Student: The target is a thioesterase family protein from Corynebacterium: MVKSILEKTYAFRYTIPEGKTVPDLYPDEDEFASMPPIFATGFTVGLLELACIKHLDSEKLLNPGEMSLGFGVNIRHTAPCTEGVELEVRAKCIMQARNRFKWEVSATLGELVIATGVHERICVNRDVFTNEVDRSMSLYGGKTLRDGL

The starting minibinder is: NEYYFIQLLFYEKDGYDIMAWIYKNEDGDLLAVLYLRPIDDENGDYYKEVTPITKEEYEELLQ

Structure prediction before any mutation:
């Protein structure tokens, strides 16, 4: 039986760096490039996902050769913030079924709630997954992971 | 007949954790590439199976 992290919380602090603004998401797309440079919803979702990854790592839940994959995201981004502020980022495990996990996640700036929601991950063997990715993309013309180093 | 990847699924069946990569050809035939690990084998190897599946079986997995 894998160690239970159900109802446990992981938290860390994150100072928003440059390059995480709305224009940075897809700089070649005029609709994004013309937006104000606030911390982007897409990067906020990534930050919340990172808290869940860090939770798994801190509890040493990954077997040798495993990684986790994000497969579910339901996030509300409820306040803006900008480069240089320090957020508190939290993940509480609310479901664990063997290799599947669900967290309640949040990012806050003092009392201001920046984002909240739910994130889901599954732990898999890295080599098994990545080898089949390359095969699965062969007829779609995608870059292989082997070429990307 | 070339097979295109159409679906990635994760489920438990018959005591295995299963990662299933579903492929389909232009005739609508479905092929599953399955990676199975026993749910009680902490560091067990994955077993790989390649098997045709029916449309009904595929639709059941999507629920």
């Amino acid at each position: 039986m894998v160690k239970s992290i159900l109802e446990k919380t992981y938290a860390f602090r994150y100072t928003i760096p440059e390059g995480k603004t709305v224009p940075d998401l897809y700089p070649d797309e005029d609709e994004f490039a013309s937006m104000p440079p606030i911390f982007a919803t897409g990067f906020t979702v990534g930050l919340l996902e990172l808290a869940c990854i860090k939770h798994l790592d801190s509890e040493k839940l990954l077997n040798p050769g495993e990684m986790s994959l994000g497969f579910g995201v339901n996030i509300r981004h409820t306040a803006p913030c900008t480069e240089g502020v320090e957020l508190e980022v939290r993940a509480k495990c609310i479901m664990q079924a063997r290799n599947r996990f669900k967290w309640e996640v949040s990012a806050t700036l003092g009392e201001l709630v920046i984002a909240t929601g739910v994130h889901e991950r599954i732990c898999v063997n890295r080599d098994v997954f990545t080898n089949e990715v390359d095969r699965s993309m062969s007829l779609y013309g995608g870059k292989t992971l082997r070429d990307g180093l | 007949n070339e097979y295109y990847f159409i679906q990635l699924l994760f489920y438990e069946k018959d005591g295995y954790d299963i990662m299933a990569w579903i492929y389909k050809n232009e005739d609508g035939d479905l092929l599953a590439v399955l990676y199975l690990r026993p749910i009680d084998d902490e560091n067990g190897d994955y077993y790989k199976e390649v098997t045709p599946i029916t449309k009904e079986e595929y639709e059941e997995l999507l629920q």

Tutor: Every structure here, and every verdict on whether binding rises, falls or holds, is computed rather than measured.

Student: The binder's Val33 only grazes the target's Glu132. Does swapping valine 33 to glutamate impair binding?

Tutor: Yes, predicted binding is impaired, and the binder has no reliable placement. The new carboxylate may repel Glu132. The starting design remains the current lead.

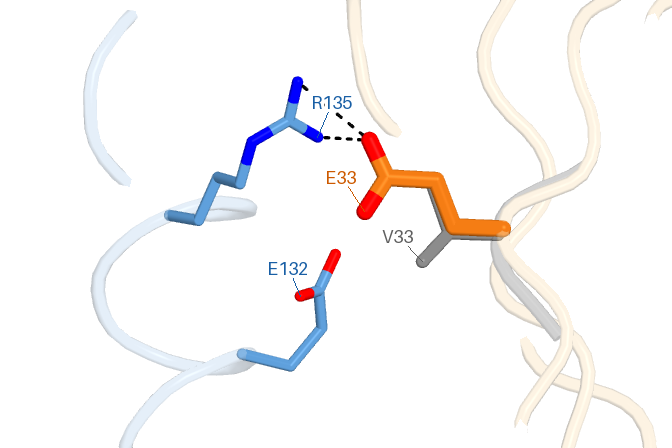
Valine 33 to glutamate near Glu132 and Arg135, with the old side chain gray, the new one orange and target residues blue. Here and below, any dashes link polar atoms that lie close in one sampled model; the description keeps to bonds found in a majority of the models.

Student: Binder Tyr4 rests on target Leu139 and Tyr140, Phe5 on Ser136 and Met137 with a backbone hydrogen bond to Tyr140, and Tyr46 on Asn125 and Val128. Are tyrosine 4 to arginine, phenylalanine 5 to tyrosine and tyrosine 46 to glutamate tolerated?

Tutor: No, predicted affinity drops, and the docking becomes uncertain. Two charges replace rings on largely nonpolar patches, a plausible cause, though no swap is tested alone.

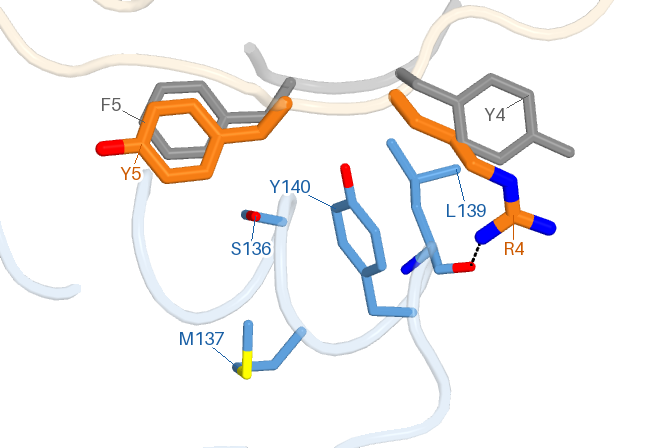
Phenylalanine 5 to tyrosine and tyrosine 4 to arginine, with Ser136, Met137, Leu139 and Tyr140.

Student: Binder Glu42 makes a backbone hydrogen bond to target Asn63, Asn43 brushes that residue, and Lys55 has no lasting partner. Should I expect glutamate 42 to aspartate, asparagine 43 to glycine and lysine 55 to glutamate to boost binding?

Tutor: Yes, a boost is likely, and this becomes the current lead. Asp42 hydrogen-bonds to Asn63 and meets target Val2, despite lying near the like-charged Glu66. Glycine may let the loop settle, but the credit is shared.

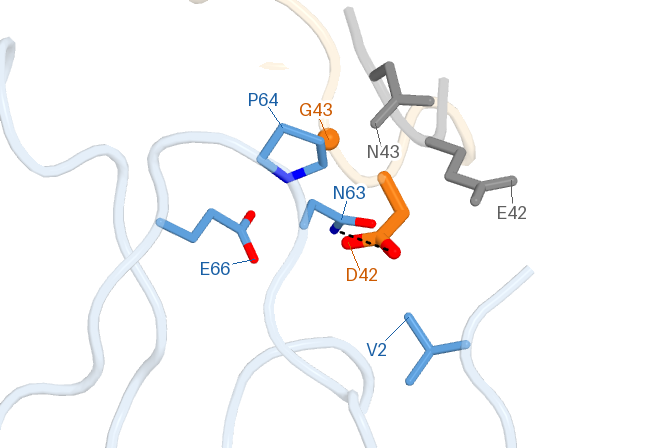
Glutamate 42 to aspartate and asparagine 43 to glycine, with Val2, Asn63 and Glu66.

Student: Binder Ile39 leans on target Arg98. After isoleucine 39 to phenylalanine, how well does it bind?

Tutor: Probably better than before, so this swap is kept. Phe39 still meets Arg98, and a flat ring may suit arginine's flat, positive tip. Binder Asp17 also nestles against Arg98, and Tyr46 gains a hydrogen bond to the backbone of target Asn125.

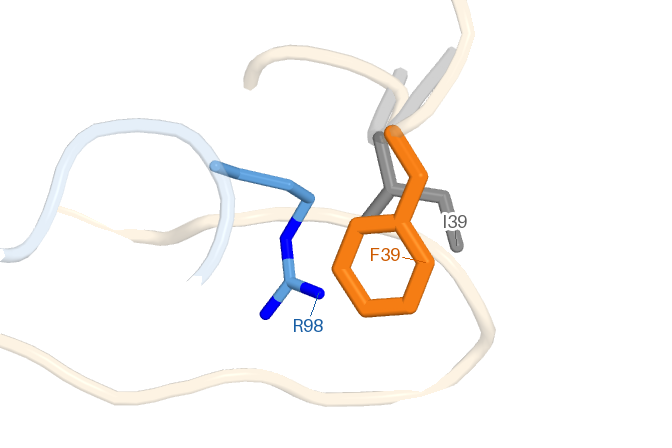
Isoleucine 39 to phenylalanine beside Arg98.

Student: Binder Trp21 covers target Phe129, Glu132, Val133 and Ser136, Phe39 meets Arg98, and Asp42 meets Val2 and Asn63. Do tryptophan 21 to phenylalanine, phenylalanine 39 to isoleucine and aspartate 42 to proline impair binding?

Tutor: Yes, severely, in the prediction. Phe21 reaches the same helix residues, but the hydrogen bonds to Asn63 and Asn125 vanish. Undoing the previous gain probably contributes, and the smaller ring at 21 may too.

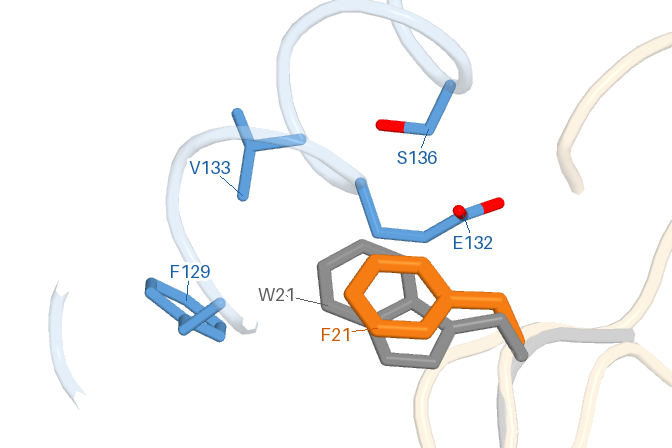
Tryptophan 21 to phenylalanine against Phe129, Glu132, Val133 and Ser136.

Student: Binder Phe5 lies on target Ser136 and Met137, Tyr11 makes a backbone hydrogen bond to Arg100, and Phe39 meets Arg98. Are phenylalanine 5 to leucine, tyrosine 11 to isoleucine and phenylalanine 39 to aspartate tolerated?

Tutor: No, much of the predicted affinity is lost, with no dependable binding arrangement. Three rings disappear together, so the blame can't be divided.

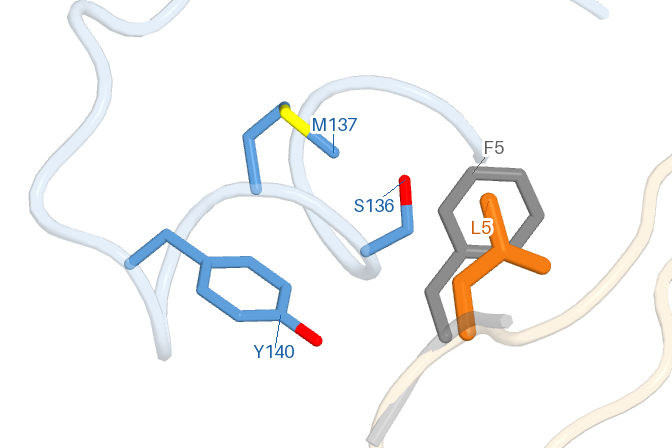
Phenylalanine 5 to leucine, with Ser136, Met137 and Tyr140.

Student: Binder Tyr35 touches target Val128 and hydrogen-bonds to Glu132. Should I expect tyrosine 35 to aspartate to boost binding?

Tutor: No, expect a decline. Asp35 keeps only Val128, and although a few contacts form elsewhere, the bonds to Asn63 and Asn125 go. A short acid likely can't replace a ring that donates a hydrogen bond to glutamate.

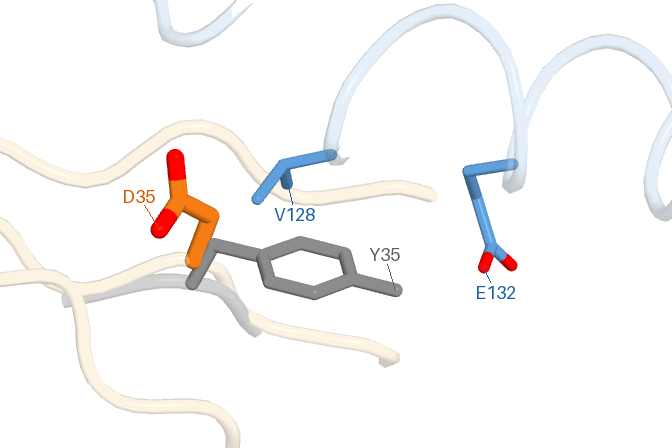
Tyrosine 35 to aspartate, with Val128 and Glu132.

Student: Binder Leu8 just skims target Phe129. After leucine 8 to lysine, how well does it bind?

Tutor: Probably far less well, and no convincing complex emerges. So light a contact hardly explains that; perhaps lysine brings charge into a greasy spot or unsettles the binder's strand.

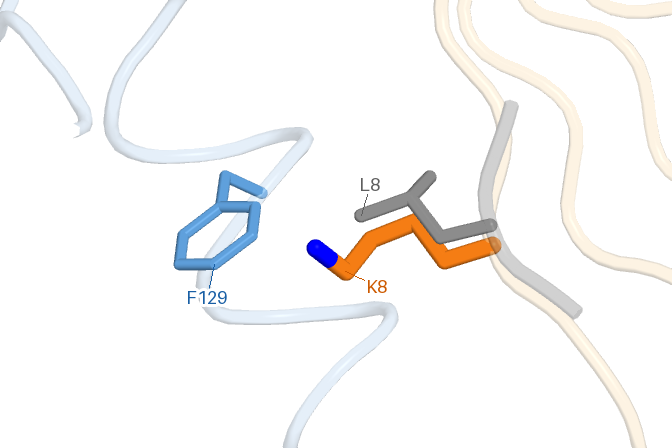
Leucine 8 to lysine near Phe129.

Student: Binder Asp17 sits against target Arg98 in a salt bridge. Does aspartate 17 to glutamate impair binding?

Tutor: Yes, modelled binding weakens. Glu17 loses the bridge and only brushes Arg98 and Asn99. The charge is unchanged, so the extra carbon probably misplaces it.

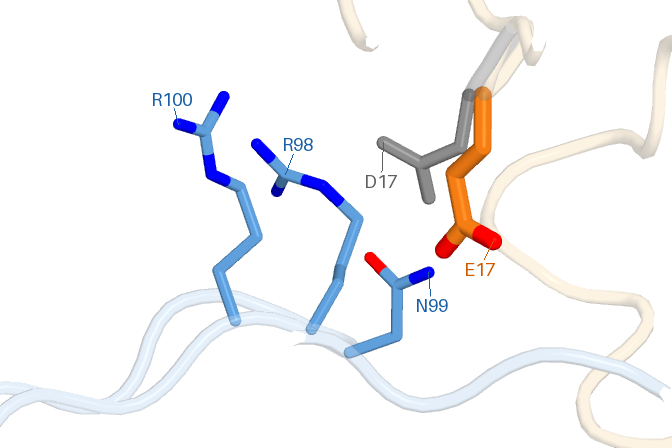
Aspartate 17 to glutamate, with Arg98, Asn99 and Arg100.

Student: Binder Tyr4 lies on target Leu139 and Tyr140, Arg37 forms a salt bridge with Glu66, and Asp42 meets Val2 and Asn63. Are tyrosine 4 to leucine, arginine 37 to glutamine and aspartate 42 to proline tolerated?

Tutor: Yes, and predicted affinity even improves, giving a new current lead. Leu4 keeps both partners, Gln37 grazes Asn99, and Pro42 retains Val2. Losing a salt bridge and a hydrogen bond doesn't explain a gain; leucine may fit better, or proline may stiffen the loop.

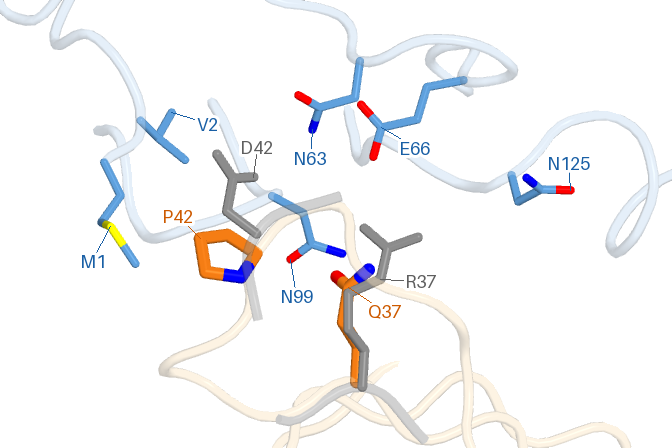
Aspartate 42 to proline and arginine 37 to glutamine, with Val2, Asn63, Glu66 and Asn99.

Student: Binder Leu4 and Phe5 cover the target between Ser136 and Tyr140, while Tyr35 holds Val128 and Glu132. Should I expect leucine 4 to phenylalanine, phenylalanine 5 to tyrosine and tyrosine 35 to valine to boost binding?

Tutor: No, expect a steep decline. Tyr5 keeps its partners, but Phe4 loses Tyr140. Glu132 loses hydrogen bonds from binder positions 35 and 23, and its new salt bridge with binder Lys48 apparently can't compensate.

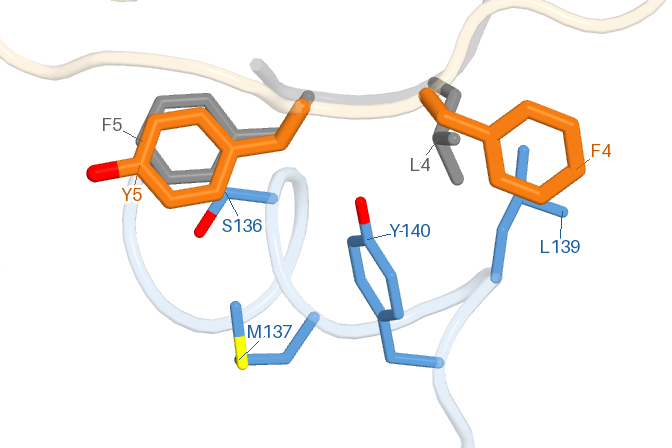
Phenylalanine 5 to tyrosine and leucine 4 to phenylalanine, with Ser136, Met137, Leu139 and Tyr140.

Student: Binder Leu4 touches target Leu139 and Tyr140, Leu8 skims Phe129, and Tyr35 bonds to Glu132. After leucine 4 to proline, leucine 8 to glutamine and tyrosine 35 to glutamine, how well does it bind?

Tutor: Probably much worse, with its position unresolved. Proline can disrupt a strand, and both other positions have already fared poorly when changed alone.

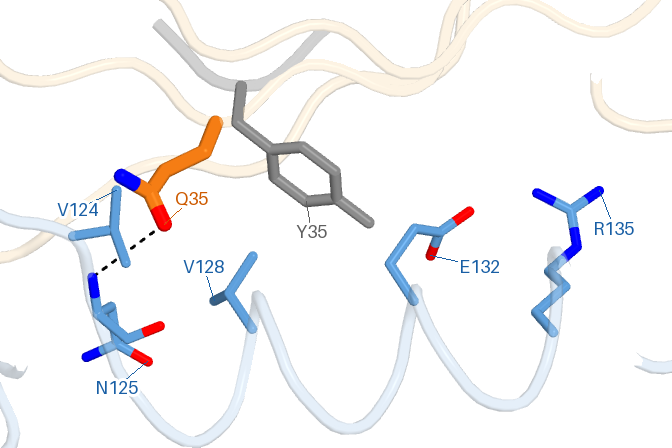
Tyrosine 35 to glutamine, with Asn125, Val128 and Glu132.

Student: Back at binder Asp17 and its salt bridge with target Arg98, does aspartate 17 to phenylalanine impair binding?

Tutor: Yes, by prediction it does. The ring finds target Asn99 and Ile122 but abandons Arg98. As with glutamate, the missing bridge is the likely cost.

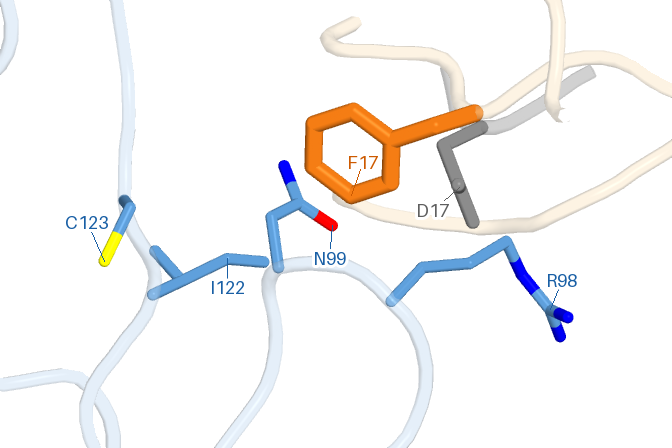
Aspartate 17 to phenylalanine, with Arg98, Asn99 and Ile122.

Student: Binder Leu9 has no regular partner, Trp21 spans the target helix, and Phe39 meets Arg98. Are leucine 9 to phenylalanine, tryptophan 21 to phenylalanine and phenylalanine 39 to isoleucine tolerated?

Tutor: No, computed affinity falls sharply. Phe9 finds no partner, Ile39 still touches Arg98, and Phe21 loses target Ser136. Smaller side chains at 21 and 39 may cover the target less well.

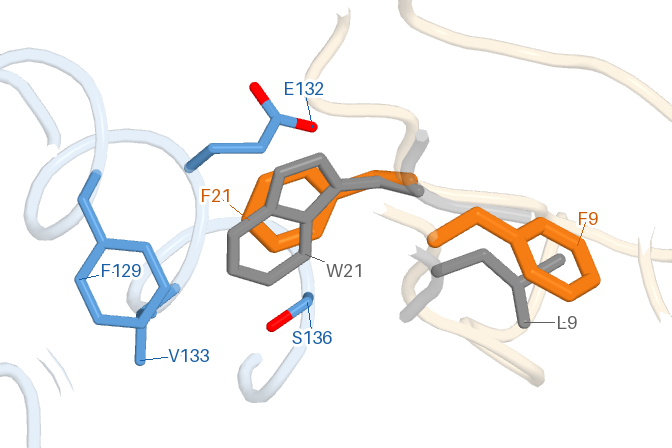
Tryptophan 21 to phenylalanine and leucine 9 to phenylalanine, with Phe129, Glu132, Val133 and Ser136.

Student: Binder Glu2 touches target Leu139. Should I expect glutamate 2 to glutamine, with tryptophan 21 to phenylalanine on the helix and phenylalanine 39 to isoleucine at Arg98, to boost binding?

Tutor: No, expect a large drop. All three keep their partners, so contacts don't explain it. The recurring pair at 21 and 39 is the suspect, though tryptophan's share is never isolated.

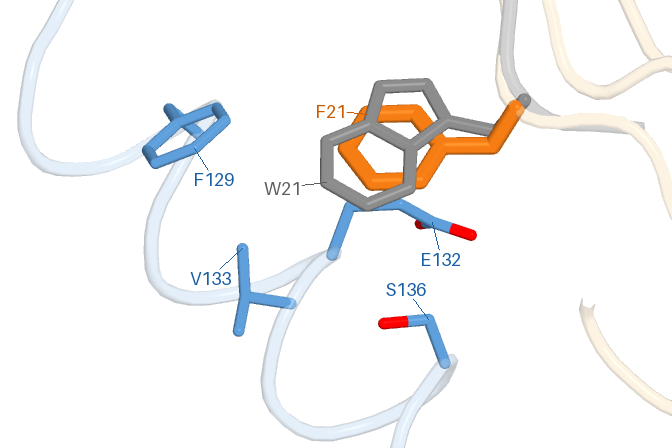
Tryptophan 21 to phenylalanine, facing Phe129, Glu132, Val133 and Ser136.

Student: Binder Glu2 meets target Leu139, Leu8 skims Phe129, and Glu12 forms a salt bridge with Arg98. After glutamate 2 to arginine, leucine 8 to tyrosine and glutamate 12 to valine, how well does it bind?

Tutor: Probably far less well, and no trustworthy fit is found. Valine can't form that bridge, and tyrosine may be too bulky or polar for position 8.

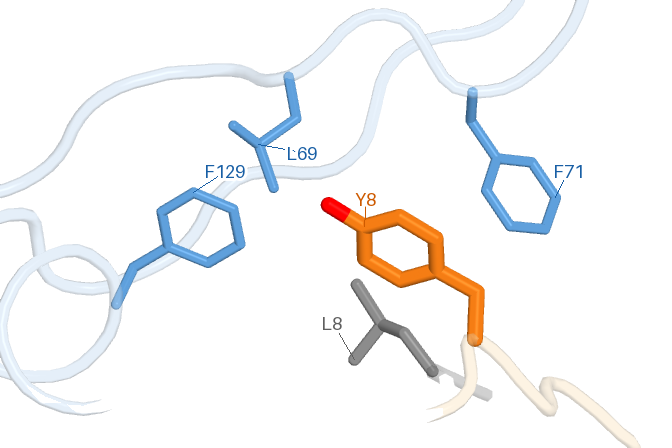
Leucine 8 to tyrosine, laid onto the earlier design's pose, with Leu69, Phe71 and Phe129.

Student: Binder Leu4 lies on target Leu139 and Tyr140, Glu12 pairs with Arg98, and Gln37 grazes Asn99. Do leucine 4 to arginine, glutamate 12 to tyrosine and glutamine 37 to serine impair binding?

Tutor: Yes, predicted binding suffers badly. Arg4 loses Leu139, Tyr12 touches Arg98 without a salt bridge, and Ser37 reaches nothing consistently. The first two losses seem likeliest to matter.

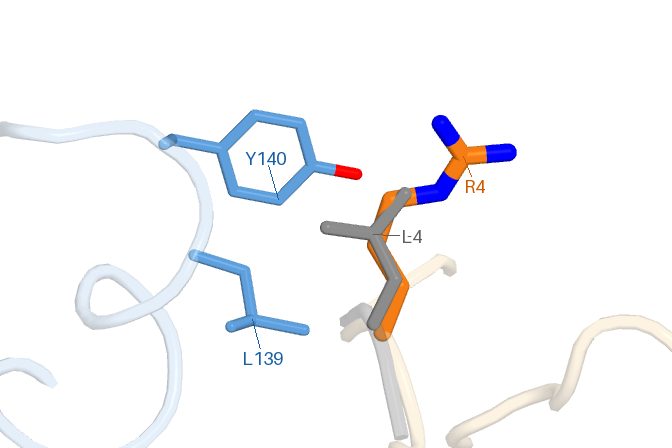
Leucine 4 to arginine, with Leu139 and Tyr140.

Student: Binder Phe39 rests on target Arg98. Is phenylalanine 39 to aspartate tolerated by itself?

Tutor: No, modelled affinity plunges, even though Asp39 forms a salt bridge with Arg98. Binder Glu12 and Asp17 already pair with that arginine, so a third acid may crowd the charges while sacrificing the ring's cover.

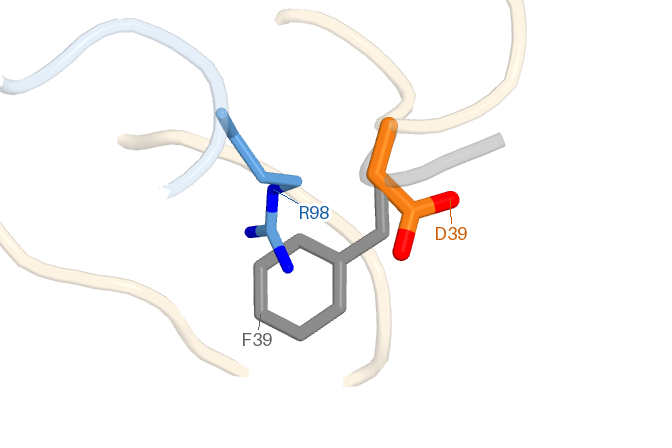
Phenylalanine 39 to aspartate beside Arg98.

Student: Binder Glu26, Leu34 and Tyr47 make no sustained contact with the target. Should I expect glutamate 26 to lysine, leucine 34 to arginine and tyrosine 47 to lysine to boost binding?

Tutor: Yes, a boost is likely, and all three are kept. None gains a partner, so contacts offer no explanation. Added positive charge may ease repulsion within this very acidic binder.

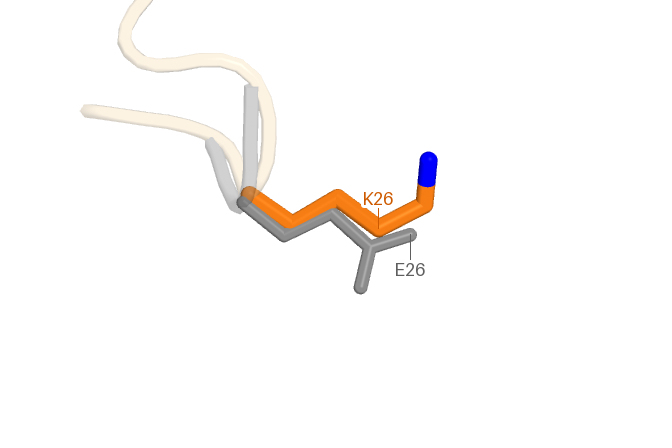
Glutamate 26 to lysine, with no target residue close enough to draw.

Student: Which design comes out best overall?

Tutor: That last one, confidently placed and predicted to bind far better than the start: NEYLFIQLLFYEKDGYDIMAWIYKNKDGDLLAVRYLQPFDDPGGDYKKEVTPITEEEYEELLQ

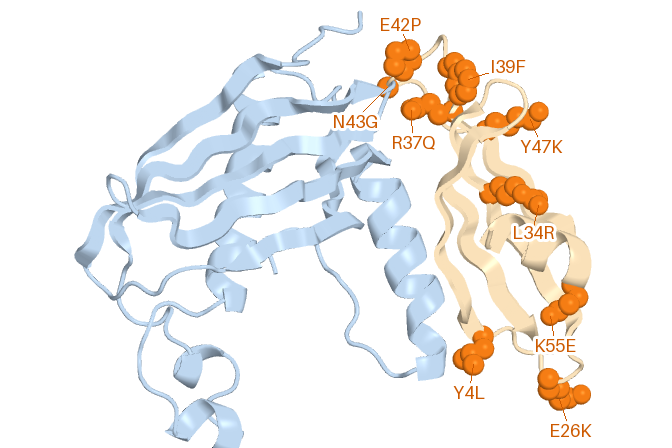
The final complex, target pale blue and binder pale orange, with side chains that differ from the start as orange spheres.

Student: What does this target want from a binder?

Tutor: The predictions favor nonpolar and aromatic cover along the target helix from Val128 to Tyr140, supplied by binder Leu4, Phe5, Trp21 and Tyr35, with Tyr23 and Tyr35 hydrogen-bonding to Glu132. Binder Phe10 covers target Ile122 and Val124, and Tyr46 holds Asn125. At target Arg98 they favor a short acid at 17, an aromatic ring at 39 and, less certainly, glutamate at 12. They argue against acids at binder positions 33, 35 and 39, against replacing Leu8, and against shrinking Trp21 and Phe39 together.